# Redesigning a minibinder against flavodoxin

The binder covered a hydrophobic helical face of a Eubacteriales flavodoxin, edged by lysines, along with the loops beside it. All structures and outcomes here were computed, and none was confirmed by experiment.

Target sequence: MRTLIVYSTKYGTTEKCARILSEKLGGNTTLHNLKVSGTPDTNEFDTIIIGGSIYVGQMIKEVTDFCSNNTETLKNKKLGLFICCMRDKELAEQQLSTLYPKELLDKAMVKDYFGGEFIFSKMSFVDKLIAKVVAKAKEDVSTISEEKISSFANKIKAFA

Starting binder, 64 residues: NVDETFDEFEDLLERAKDRGDKKEFFKILKEAKDYVEENGLDDDDEEEDSEVYEPLAKEFGFEF

The predicted pose of the binder on its target:
Amino acid sequence: MRTLIVYSTKYGTTEKCARILSEKLGGNTTLHNLKVSGTPDTNEFDTIIIGGSIYVGQMIKEVTDFCSNNTETLKNKKLGLFICCMRDKELAEQQLSTLYPKELLDKAMVKDYFGGEFIFSKMSFVDKLIAKVVAKAKEDVSTISEEKISSFANKIKAFA
Amino acid sequence: NVDETFDEFEDLLERAKDRGDKKEFFKILKEAKDYVEENGLDDDDEEEDSEVYEPLAKEFGFEF
Repeated sequence: MRTLIVYSTKYGTTEKCARILSEKLGGNTTLHNLKVSGTPDTNEFDTIIIGGSIYVGQMIKEVTDFCSNNTETLKNKKLGLFICCMRDKELAEQQLSTLYPKELLDKAMVKDYFGGEFIFSKMSFVDKLIAKVVAKAKEDVSTISEEKISSFANKIKAFA
Repeated sequence: NVDETFDEFEDLLERAKDRGDKKEFFKILKEAKDYVEENGLDDDDEEEDSEVYEPLAKEFGFEF
């Protein structure tokens, strides 16, 4: 099984999750950062996993564009979808279920959220204001769940 | 100084949030974005932020 993890990240959290996921999948797993490189060649991969960060209730642009521009190719692959967000439980599930195109959501074999981070030294001026005032975050915080990442990886491997 | 200006924006935003004044809240956020641009405090990823603030107010209130 040849797996491609396609992601974009603003402050590094989604990349951290993608690296952890890659380690748990092992074998022939390739990482592709949409912020650094353009659209990947998906032809050599049996399984595509797509992941993005949620900012102010919206999916990061590079992931949204990748999904919309490649829907036909992606719906013919074994597909996994994840998000990195600071919301939990019902709200995180709502973001996951609404922020990918419906066609990909219906085809995805595995979907989950992995948590997120506030790392103030990396964040923009405005994003820090929002985090402090709205989220009441006073210091750096990480809610990344390795348990969810491990479960996701196991489900992906079960469908290979 | 940038730290004092940040604290001023934070205080203004907190007051608007406490009053439930979503219009003023997003006005202050736009002013903060303008401050960043005027003072060369650029983040390459900030160009889309102004278009996302209105949907946030409508959908999430003051929560993410």

Two binder helices lay against target F125, L129, I130 and V133, while a long C-terminal tail ran past target K10, V56 and R87. Each step was built on the current lead, initially this design.

1. Benchmarked against the current lead, E10A+F25L+L29S+F64Y ranked far lower for predicted binding. Binder E10, F25, L29 and F64 had rested on target K132, V133, I130 and V134, respectively. The variant could not be placed reliably, perhaps because its second helix had lost hydrophobic bulk.

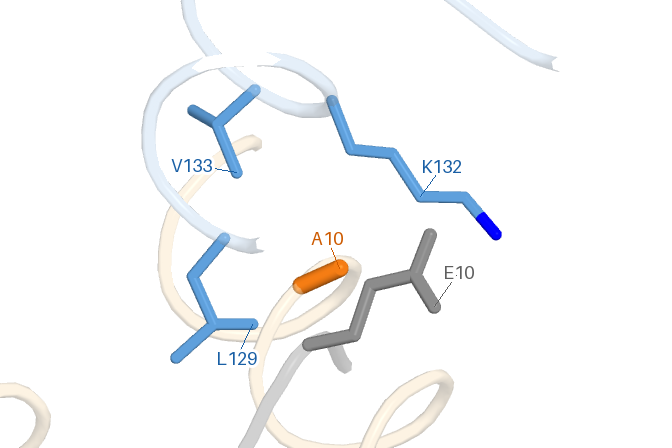
E10A beside target L129, K132 and V133, with the old side chain gray, the new one orange and target residues blue. Here and below, any dashes link polar atoms that lie close in one sampled model; the discussion ignores those that don't recur across predictions.

2. F62Y+F64I brought essentially no predicted change from the current lead and was not kept. Binder F64 had touched target V134 and hydrogen-bonded through its backbone to R87, whereas neither new residue held a lasting contact. The tail's tip may have contributed little in this arrangement.

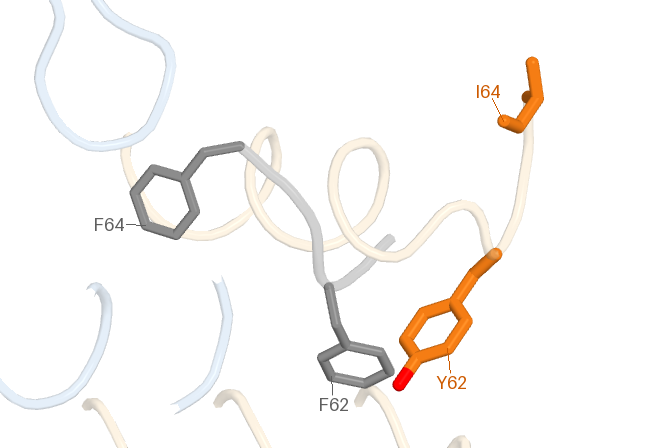
F62Y and F64I, with the old binder overlaid on the new pose and no target residue near enough to draw.

3. Relative to the current lead, E14Q+E46Y made the modelled interaction neither stronger nor weaker, and was dropped. Salt bridges to target K136 and K10 disappeared, but binder Y46 settled on target V126 and binder F60 on target R87. The new packing may have offset the lost charge pairs.

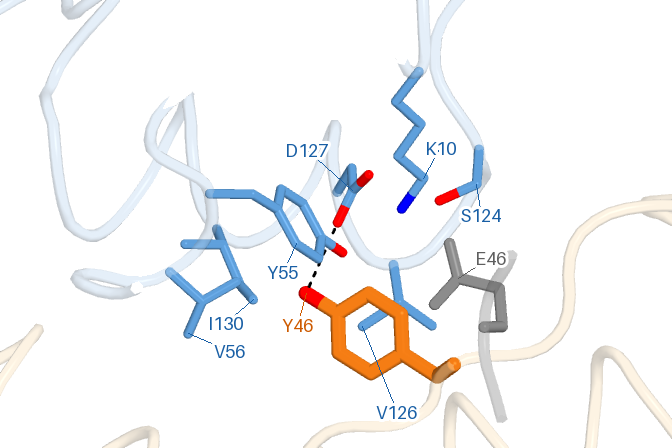
E46Y among target residues including K10, V126 and D127.

4. K17E+L29A+A32E+E63L was predicted to lower affinity sharply. No dependable pose emerged. Binder L29 had covered target I130, and binder A32 had sat just off target F125, V126 and L129. Trimming the leucine and pushing a carboxylate toward that greasy patch plausibly outweighed any relief of repulsion between binder K17 and target K136.

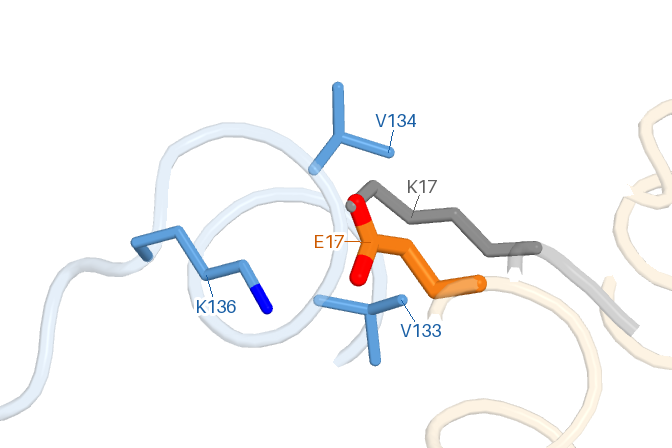
K17E overlaid on the earlier pose, near target V133, V134 and K136.

5. With E46D+F62L in place, the binder appeared to match the current lead in predicted binding, so the lead stood. Although the pose moved, the shorter acid kept the salt bridge to target K10, and binder position 62 still had no regular partner.

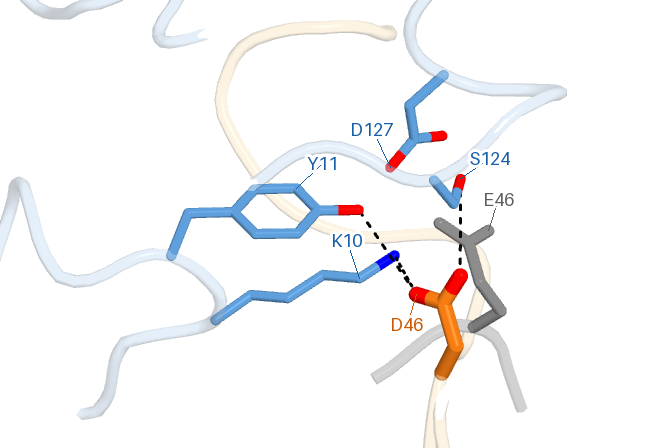
E46D near target K10 and D127, with the old binder overlaid on the new pose.

6. My read on F6I+F25Y+F60W+E63N was a large loss in predicted affinity. Binder F6 had spanned target F125, K128, L129 and K132, and binder F25 had met target V133. Isoleucine may not cover what the broad ring did, but without a trustworthy pose the cause stayed open.

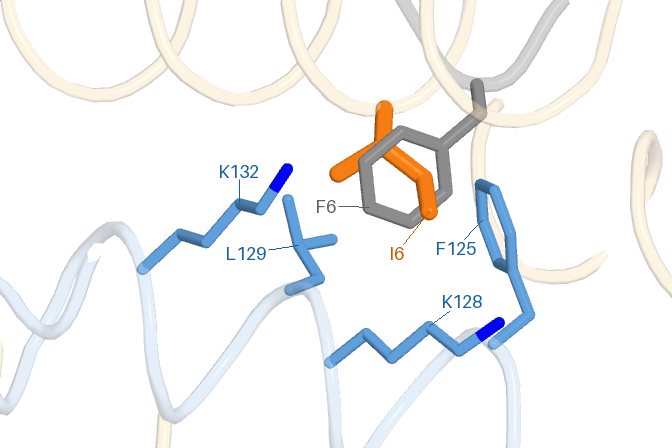
F6I against target F125, K128, L129 and K132.

7. F9V+E10A+Y53F+F62V ranked below the current lead for computed binding. Binder V9 kept target L129 but no longer reached F125, and binder A10 gave up target K132. Binder Y35 also left F125, although K33 gained target V126. Thinner coverage of F125 was a plausible cost.

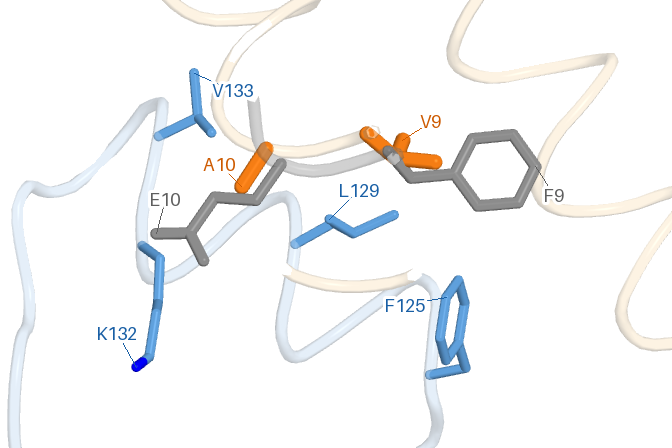
F9V and E10A facing target F125, L129, K132 and V133.

8. V2I+L13Y+V52I+F64M was a steep predicted regression from the current lead. Binder L13 had nestled against target L129 and V133, where a larger, hydroxyl-bearing ring might fit poorly. The other replaced residues had also touched the target, and the variant's placement was too uncertain to separate their effects.

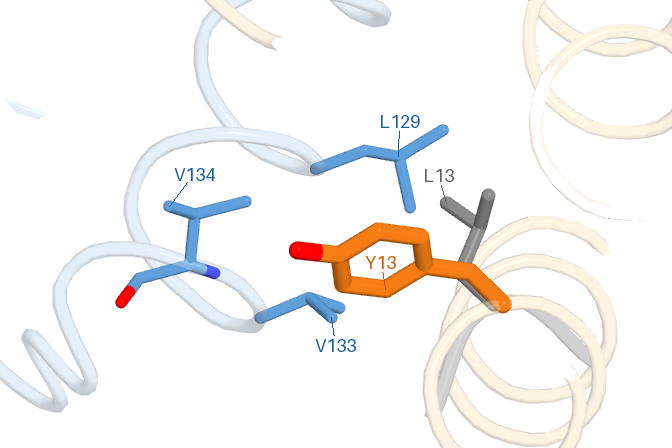
L13Y overlaid on the earlier pose, beside target L129, V133 and V134.

9. L56A+E59K+E63P+F64I made the predicted interaction stronger, and the variant became the current lead. Binder position 56 moved from target V56 to G57 and Q58, while P63 took over V56. Binder I64 packed among target M86, R87, F118, V134 and A135 and made a backbone-to-backbone hydrogen bond with G57. The backbone of binder F60 bonded to R87, while K59 only grazed target T98. Since I64 had found no partner in step 2, its fit probably depended on the accompanying replacements.

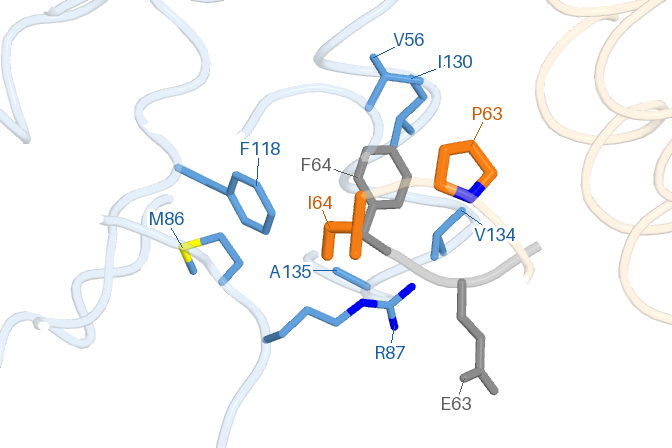
E63P and F64I with target residues including V56, M86, R87, F118 and V134.

10. In silico, F6M+L29I+E47W+P63W was expected to cut affinity heavily. Binder M6 retained target F125 and L129 but lost K128 and K132, and W63 let go of target V56. The pose changed, with binder F9 and Y35 leaving F125. Binder I29 still reached target I130, so the damage may have lain elsewhere.

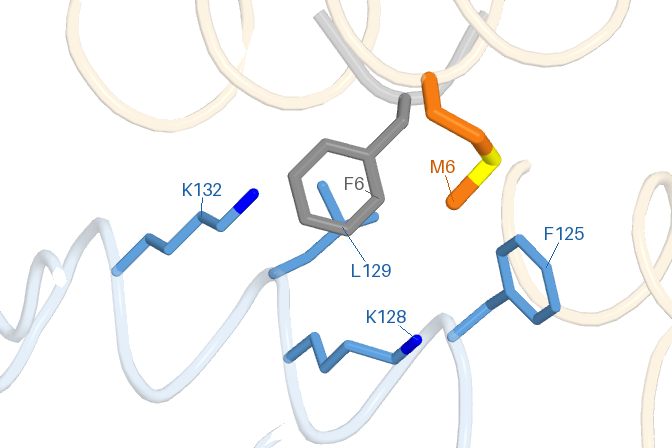
F6M alongside target F125, K128, L129 and K132.

11. Carrying L29R+D43M, the binder was predicted to underperform the current lead badly. No credible bound arrangement appeared. Binder D43 had lacked a stable contact, so suspicion fell on L29R, which put a charge where leucine had met hydrophobic target I130.

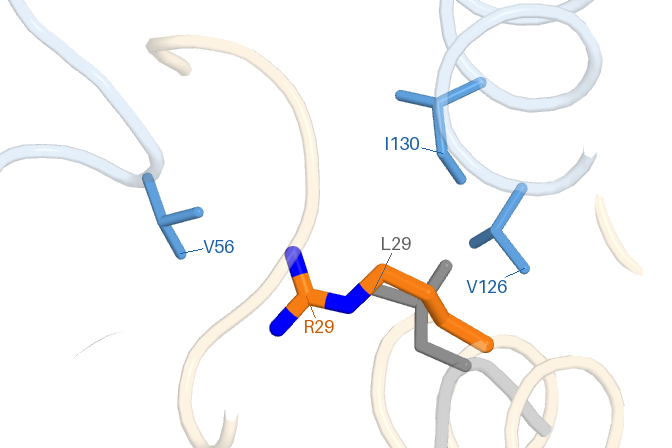
L29R near target V56, V126 and I130.

12. I read E10M+D44T+P63F+I64W as a probable loss in modelled affinity. Binder W64 held none of the contacts of I64, F63 sat on target V134 instead of V56, and F62 lost its backbone bond to target R87. The rings were perhaps too bulky for the tail's seat.

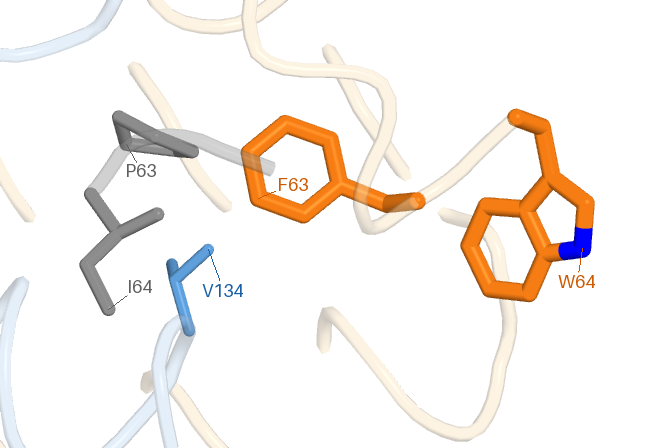
P63F and I64W by target V134, with the old binder overlaid on the new pose.

13. Set against the current lead, E48R+P63I ranked lower for predicted binding. Binder R48 turned a salt bridge with target K10 into a meeting of like charges. Position 63 moved from target V56 to R87, and the tail's backbone bonds to R87 and G57 vanished. Either disturbance could have been responsible.

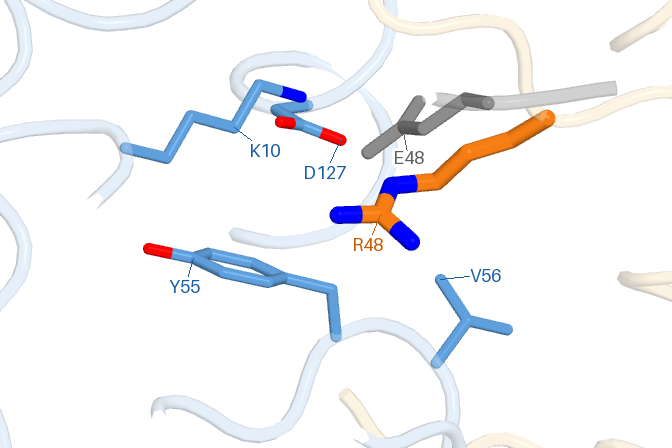
E48R with target K10, Y55, V56 and D127.

14. V52A+Y53L+A56L+P63E marked a large computed regression from the current lead. Binder V52 had held target Q58 and Y53 had leaned on target V56, but their successors engaged nothing consistently. In the altered pose L56 returned to V56, while E63 merely brushed target R87. Even with I64 retained, the tail seemed to need its other supports.

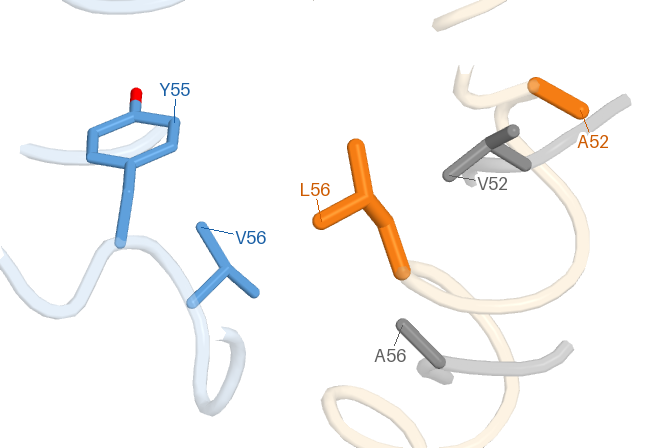
V52A and A56L near target Y55 and V56, with the old binder overlaid on the new pose.

15. F9Y+E14A+F25L+E48K made the modelled interaction much weaker than the current lead's. Binder F9 had covered target F125 and L129, F25 had covered target V133 and V134, and E48 had paired with target K10. Disturbed packing and charge reversal were both candidates, with no reliable pose to decide between them.

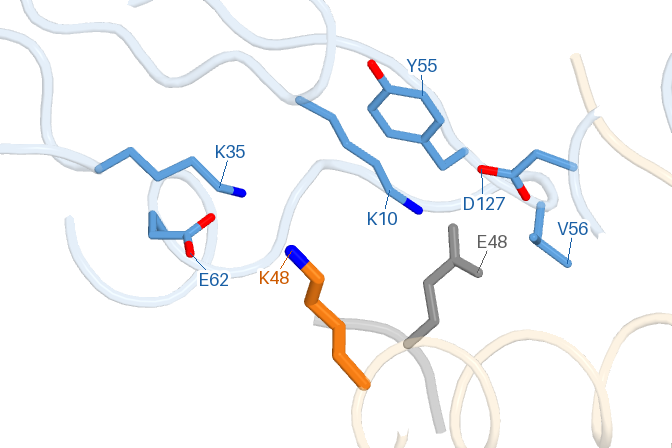
E48K among target residues including K10, Y55 and D127.

16. F6Y+Y35W was expected to lower affinity. Binder Y6 kept the phenylalanine's partners and added a hydrogen bond to the backbone of target K128, while W35 stayed on target F125. The contacts did not explain the decline.

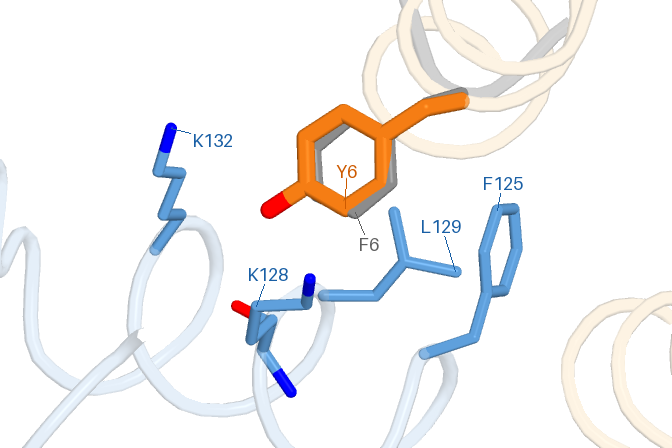
F6Y next to target F125, K128, L129 and K132.

17. With G61D+F62Y in place, the binder was predicted to outbind the current lead, and both replacements were kept. Binder D61 formed a salt bridge with target R87 where glycine had been idle, while Y62 preserved the contacts with R87 and target V134. Elsewhere, binder I64 gained a backbone bond to target Q95, and K17 left target V133 and V134. The new charge pair was the likelier contributor, though it was never tested alone.

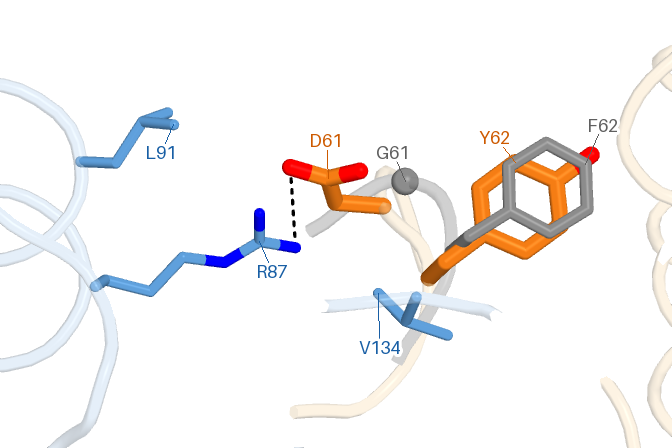
G61D and F62Y beside target R87, L91 and V134.

The best design came from step 17 and carried L56A+E59K+G61D+F62Y+E63P+F64I. It ranked far above the start for predicted binding.

Final sequence: NVDETFDEFEDLLERAKDRGDKKEFFKILKEAKDYVEENGLDDDDEEEDSEVYEPAAKKFDYPI

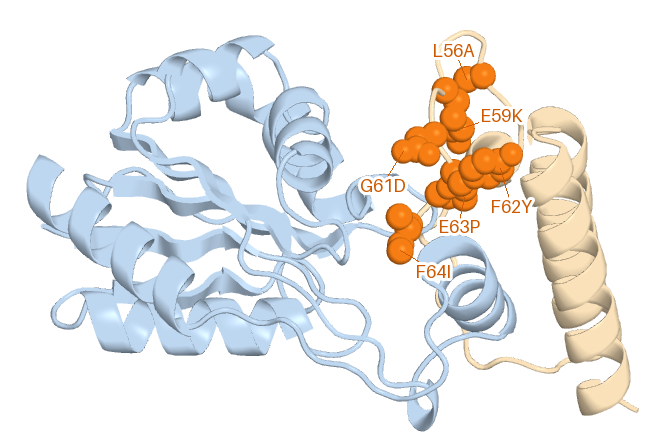
The final complex, with the target pale blue, the binder pale orange and side chains that differ from the start as orange spheres.

Against the target helix, the predictions favored the original hydrophobic face: binder F6 and F9 over target F125 and L129, L13 and F25 on target V133, and L29 on target I130. Binder V2, A32, Y35 and V36 completed the cover of F125. Every variant altering binder position 6, 9, 13, 25 or 29 fared worse, although each carried other replacements too.

In the binder's tail, the predictions favored a combination: a small residue at 56, an acid at 61 facing target R87, an aromatic at 62 on target V134, proline at 63 on target V56, and isoleucine at 64 against target M86, F118 and A135. An acid near target K10, finally binder D45, also belonged to the favored design. They disfavored variants with polar or charged side chains at binder 29 or 32, a positive charge at 48, or bulky rings in place of P63 and I64.